The starting design is a 78-residue helical minibinder that lays its first two helices against a DUF3303 domain-containing protein from Desulfobacterales bacterium SG8_35_2. Every structure and binding effect described here is computed rather than measured.

Target sequence: MLFLCYWELNENMPSIQHMGVAKMLTEAGLFPPPGVEMIRFDKTPSNWGVTVFKADSVEAATSLIGMWRVAAPGFFKKVKMSPAMPVKESAALGAKLYKSIKEAEAQMKQKEAAPAK

Starting binder sequence: SSRREAQRFFARLLRIIQAYVKANGSGLAPPTRRQKRIVQRMLRGMLRAFRRRGYGEDQVSPRTLRAFRRLRRRFRPS

The binder's first helix runs along a largely nonpolar patch formed by the target's Met24, Ala28, Leu30, Met67, Val70 and Ala71. Its second helix reaches from Pro34, in a target loop, to the target's Glu27, which forms a salt bridge with binder Arg53. Each mutant is made from, and compared with, the best binder so far, called the working design.

The first mutant combines N24L, R41I and M42W. Binder Asn24 hydrogen-bonds to the target's Ser63 and Ala60 backbone, Arg41 grazes target Pro34, and Met42 rests on target Leu30 and Pro34. The combination is computed to be strongly unfavorable. No reliable bound structure emerges. Lost hydrogen bonds or the bulk of tryptophan could be responsible, but the effects cannot be separated.

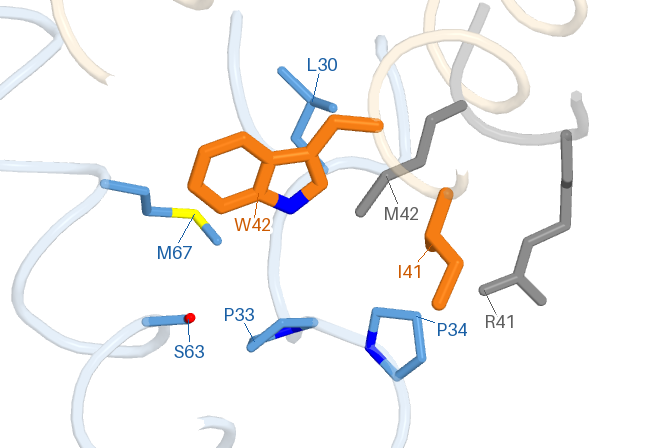
M42W and R41I near target Leu30, Pro33 and Pro34, with old side chains gray, new ones orange and target residues blue. Only one of the repeated predictions is pictured each time, with dashes for its possible hydrogen bonds; a bond that most other predictions lack is treated as absent in the text.

F9Y adds a hydroxyl to a first-helix ring that lies against target Met24. This mutant is predicted to bind more tightly and becomes the working design. Tyr9 keeps the Met24 contact and hydrogen-bonds to target Glu27, although binder Arg12 stops packing on target Ala71. Tyrosine probably suits this spot because it serves a nonpolar and a charged neighbor at once.

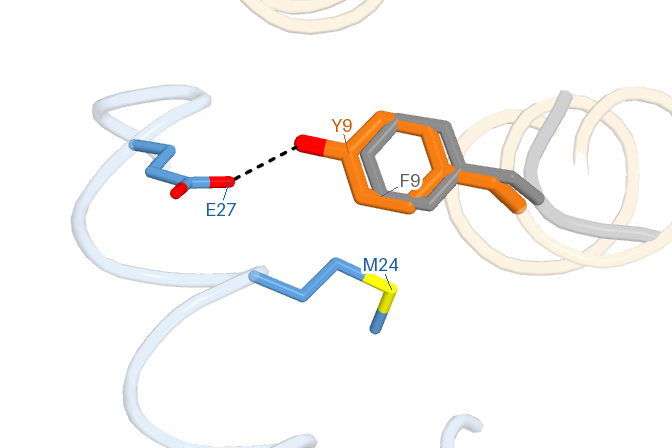
F9Y beside target Met24 and Glu27.

Next come Y9R, R12Y and G45M together. Binder Tyr9 engages target Met24 and Glu27, Arg12 touches Met24 and hydrogen-bonds to the target's Ala71 backbone, and Gly45 only skims target Glu27 and Ala28. The mutant is predicted to bind far more weakly. Its placement is uncertain; losing the ring at 9 and adding bulk at 45 are both plausible causes.

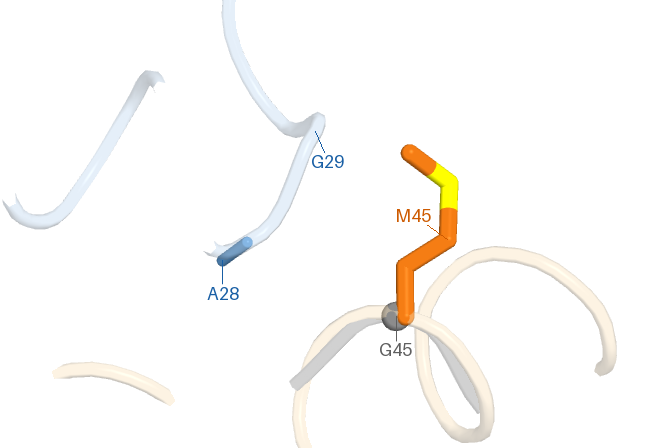
G45M near target Ala28 and Gly29, with the mutant laid onto the working design's pose.

L13I swaps isomers at a first-helix position that packs on target Met24 and Ala28. Small as it is, the mutation is computed to be highly unfavorable. Ile13 touches the same residues, and binder Arg12 even regains target Ala71, so the contacts do not explain the result. Branching next to the backbone may fit less well here.

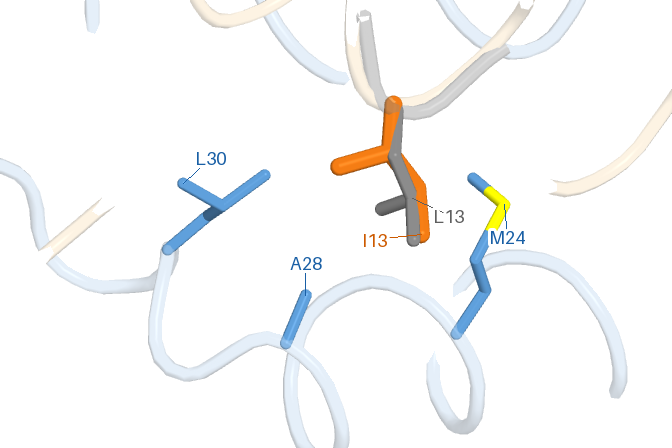
L13I among target Met24, Ala28 and Leu30.

In the second helix, M42V shortens the side chain resting on target Leu30. Much weaker binding is predicted. The mutant has no dependable pose, perhaps because valine lacks methionine's flexible reach toward the target loop and is also less at home in a helix.

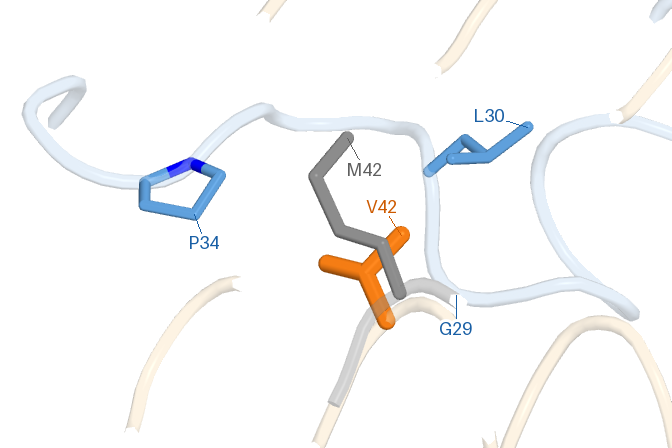
M42V facing target Gly29, Leu30 and Pro34.

Y9E puts an acid in place of the ring that covers target Met24 and hydrogen-bonds to target Glu27. The mutation is computed to be very unfavorable. No convincing complex is found. Glutamate would offer Met24 less nonpolar surface and set a negative charge beside Glu27, a likely source of repulsion.

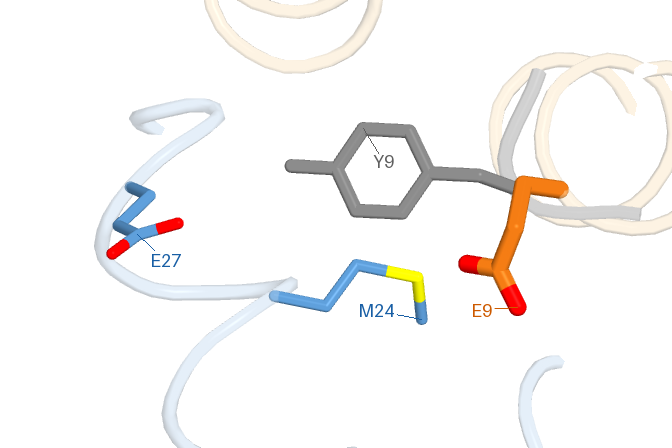
Y9E next to target Met24 and Glu27.

I16V removes one carbon from a first-helix residue nestled among target Leu30, Met67, Val70 and Ala71. The prediction is tighter binding, and the mutation joins Tyr9 in the working design. Val16 keeps those partners and adds target Leu25, while binder Ala19 comes to rest on Val70. A smaller side chain apparently lets the helix settle closer.

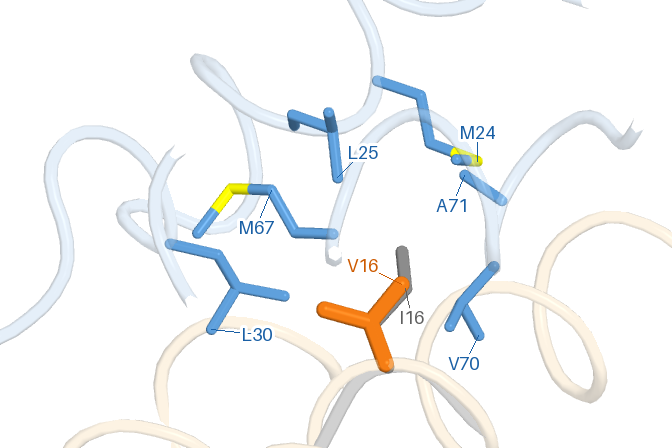
I16V surrounded by target Leu25, Leu30, Met67, Val70 and Ala71.

Y9T, R52P and R53H all alter neighbors of target Glu27: Tyr9 hydrogen-bonds to it, Arg52 brushes it, and Arg53 forms the salt bridge. Together they are computed to be deeply unfavorable. The binder cannot be placed with confidence. Shorter side chains may fail to reach Glu27, and proline may disrupt the second helix, but no single cause is isolated.

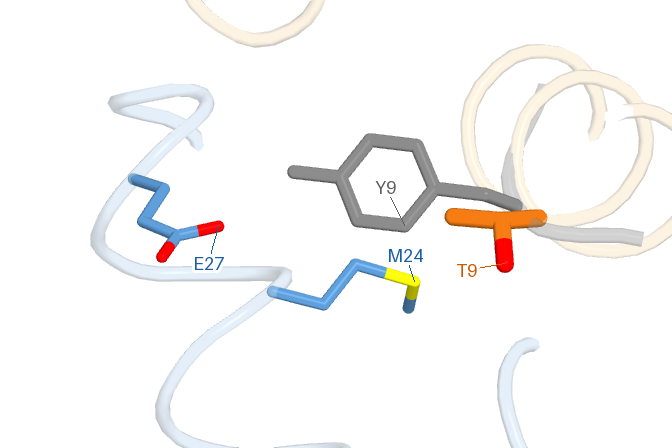
Y9T near target Met24 and Glu27, with the mutant superimposed on the working design's pose.

Another mutant carries R12M, L13W and M42F. Arg12 contacts target Met24 and Ala71, Leu13 target Met24 and Ala28, and Met42 target Leu30 and Pro34. It is predicted to bind much more weakly. Met12 and Phe42 keep those neighbors, and Trp13 hydrogen-bonds to the Met24 backbone while touching Ala28. However, binder Tyr9 loses its bond to target Glu27, and binder Tyr20 leaves Pro34. The larger rings may shift the binder out of position.

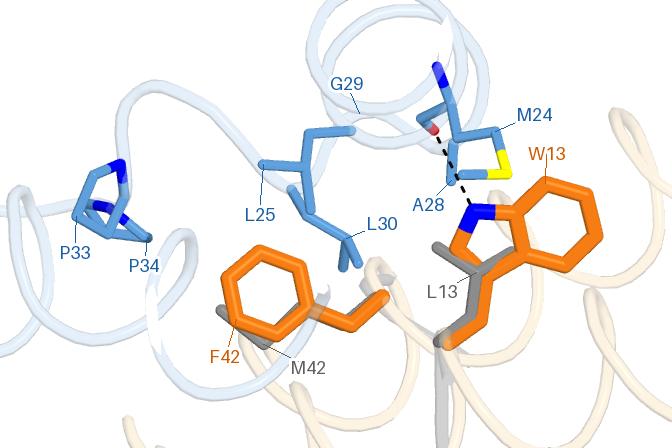
L13W and M42F against target Met24, Ala28, Leu30 and Pro34.

L65M lies in the third helix, where leucine has no lasting contact with the target. Predicted binding is essentially unchanged, and the working design keeps Leu65. Methionine makes no steady contact either, as might be expected for a conservative swap away from the interface.

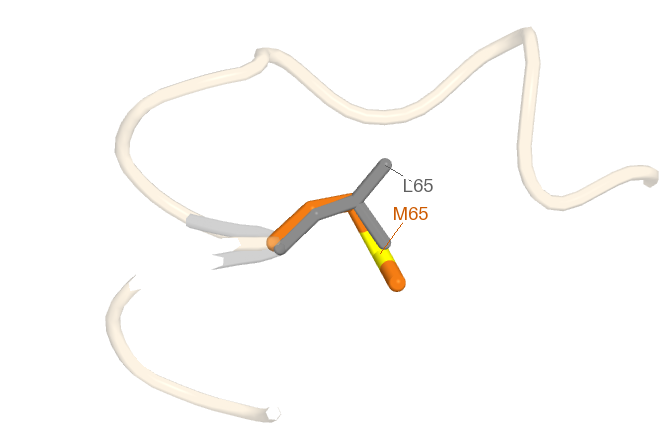
L65M, with no target residue close enough to draw.

R12F replaces the arginine that lies on target Met24 and hydrogen-bonds to the target's Ala71 backbone. This is computed to be strongly unfavorable. Phe12 packs on target Met24, Leu25 and Ala71, but its neighbors pay: binder Tyr9 loses its bond to target Glu27, Leu13 leaves Met24, and Ala49 leaves Glu27. The rigid ring seems to gain its contacts by displacing the rest of the binder.

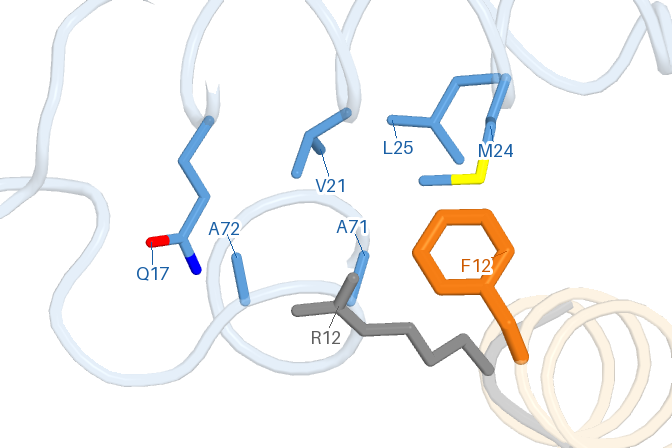
R12F near target Met24, Leu25 and Ala71.

A29G removes a methyl group from a binder loop residue with no persistent target contact. The mutation is computed to be about neutral and is not kept. Gly29 also stays clear of the target, and any added flexibility appears to matter little.

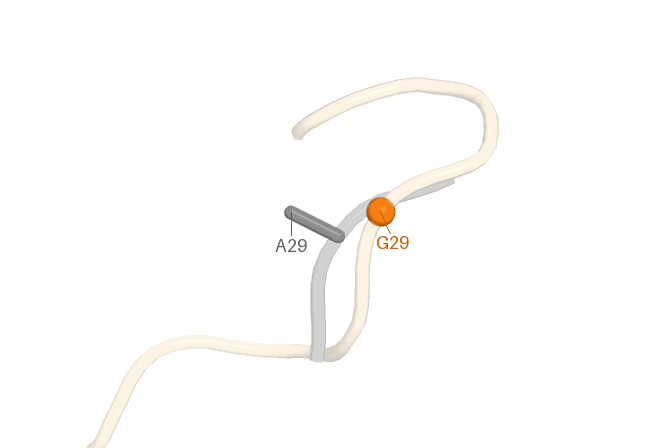
A29G, with no target residue near enough to show.

R12T, Y20L and M46L are made together. Arg12 contacts target Met24 and Ala71, Tyr20 lies on target Pro34, and Met46 just reaches target Ala28. The set is computed to be favorable, and all three mutations enter the working design. Thr12 packs on Met24 and Ala71 without the backbone hydrogen bond, Leu20 rests on target Pro33, and Leu46 still only grazes Ala28. Binder Ala19 leaves target Val70, and binder Asn24 loses its bond to target Ser63. Compact side chains may fit better, though none can be credited individually.

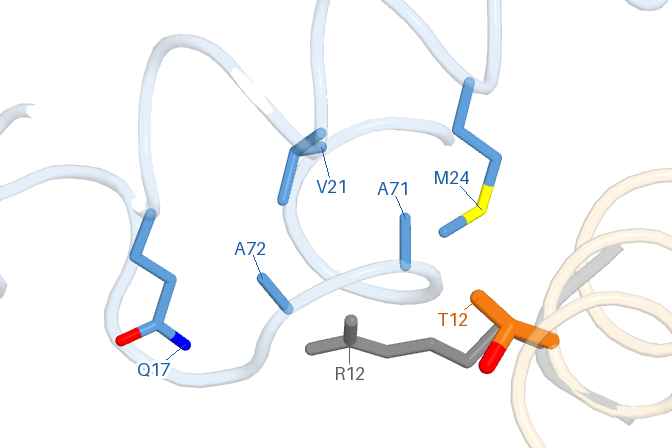
R12T near target Val21, Met24 and Ala71.

A49I enlarges a second-helix residue that sits against target Glu27 and Ala28. The mutant is predicted to bind far more weakly. Ile49 keeps both contacts, but Glu27 loses its hydrogen bond from binder Tyr9 and its salt bridge with Arg53, and binder Leu20 leaves target Pro33. The extra bulk probably acts as a wedge.

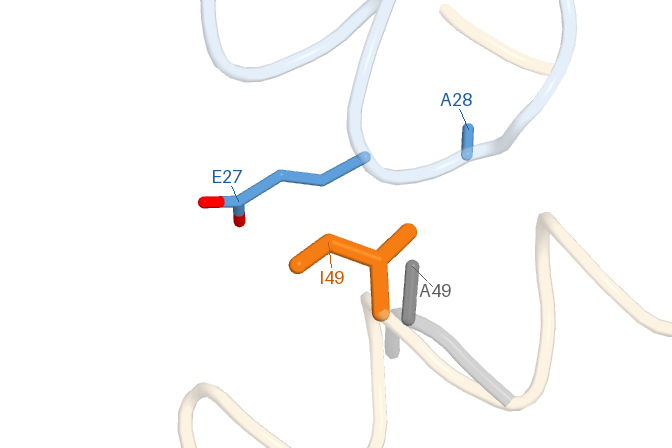
A49I against target Glu27 and Ala28.

L13W, A23R and G45E each add volume. Leu13 packs on target Met24 and Ala28, Ala23 lightly touches target Glu59 and Ser63, and Gly45 skims target Glu27 and Ala28. A large loss of binding is predicted. No trustworthy pose results. Crowding at 13 or an acid near Glu27 could each contribute.

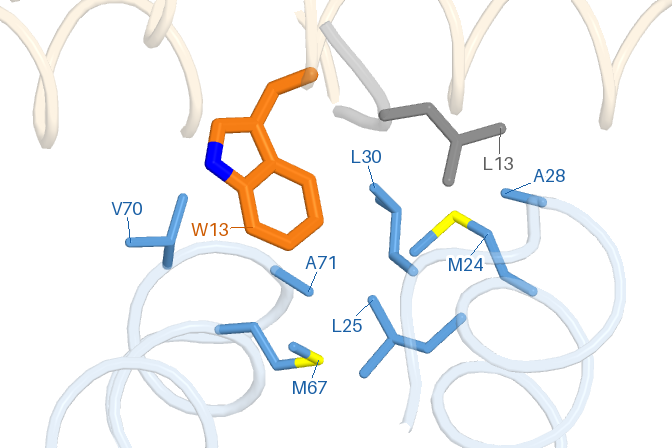
L13W among target Met24, Leu25, Ala28 and Leu30.

Y9F, V16L and I38V are conservative swaps. Tyr9 engages target Met24 and Glu27, Val16 sits in the pocket around target Leu30 and Met67, and Ile38 touches target Pro34. The combination is computed to be very unfavorable. Phe9 cannot hydrogen-bond to Glu27, and Leu16 loses target Leu25 and Ala71, while Val38 keeps Pro34. Binder Arg15 gains target Val70, but Leu20 leaves target Pro33. The single mutants at 9 and 16 suggest that losing the hydroxyl and enlarging the pocket residue both cost something.

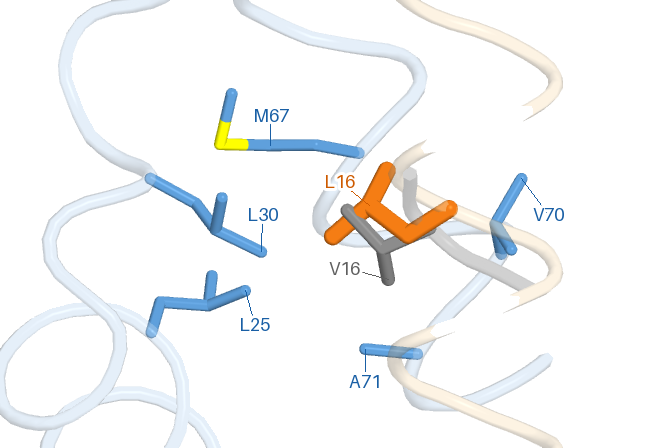
V16L amid target Leu25, Leu30, Met67, Val70 and Ala71.

The next mutant brings together L13Q, R34F and A49L. Leu13 rests on target Met24 and Ala28, binder Arg34 has no steady partner on the target, and Ala49 meets target Glu27 and Ala28. It is predicted to bind much more weakly. With no reliable structure, the causes remain guesses: a polar amide on a nonpolar patch, or excess bulk at 49.

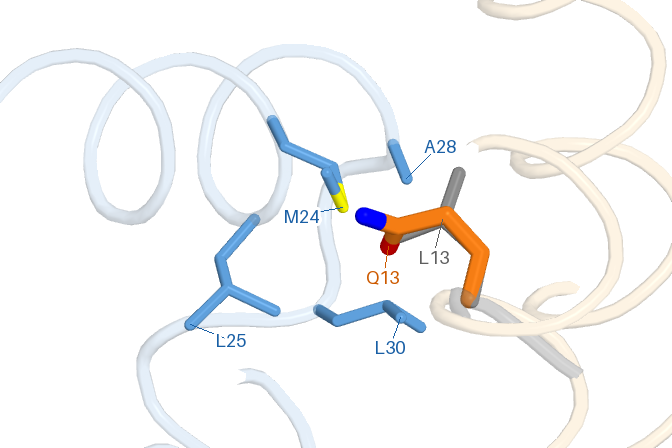
L13Q near target Met24, Leu25, Ala28 and Leu30, with the mutant overlaid on the working design's pose.

A49N places a polar side chain where alanine meets target Glu27 and Ala28. The mutation is computed to be highly unfavorable. Asn49 keeps both contacts and hydrogen-bonds to the Glu27 backbone, yet binder Tyr9 loses its bond to Glu27 and Leu20 leaves target Pro33. Isoleucine causes these losses too, which points to size more than polarity.

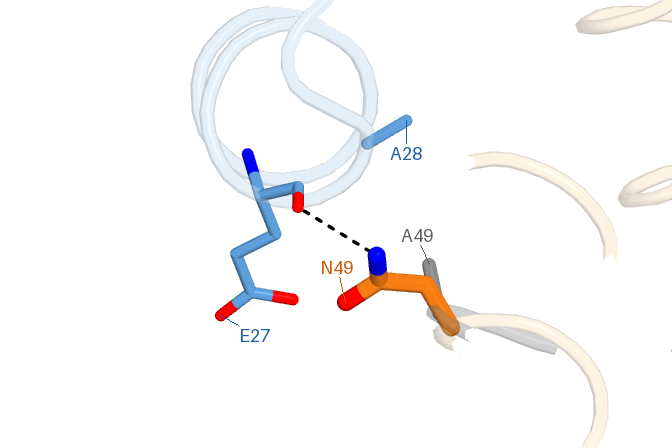
A49N beside target Glu27 and Ala28.

The best design overall carries F9Y, R12T, I16V, Y20L and M46L. It is predicted to bind far more tightly than the starting design, with a confidently modelled interface.

Final binder sequence: SSRREAQRYFATLLRVIQALVKANGSGLAPPTRRQKRIVQRMLRGLLRAFRRRGYGEDQVSPRTLRAFRRLRRRFRPS

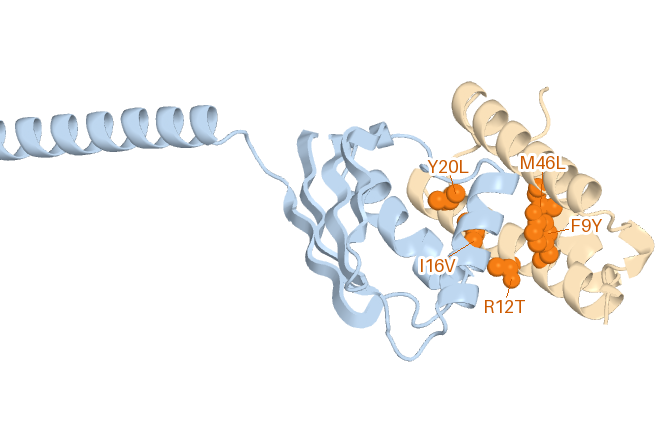
The final complex, with the target pale blue, the binder pale orange and side chains that differ from the start shown as orange spheres.

For this target, the predictions favor closely fitting, mostly nonpolar side chains, with polar partners for its Glu27. On the binder's first helix, that means tyrosine at 9 to bridge target Met24 and Glu27, leucine at 13 against Met24 and Ala28, and a small valine at 16 in the pocket lined by Leu25, Leu30, Met67, Val70 and Ala71. Ile17 adds packing on target Leu30. Thr12 and Leu20 fit as well, though their predicted benefit is seen only jointly with Leu46.

On the second helix, the favored arrangement keeps Ile38 on target Pro34, the long, flexible Met42 on target Leu30, a small alanine at 49, and Arg53 paired with target Glu27. The predictions argue against an acid at 9, an aromatic ring at 12, isoleucine at 13, valine at 42 and added bulk at 49. Above all, they discourage gaining a local contact at the expense of the surrounding fit, especially the hydrogen bond from binder Tyr9 to target Glu27.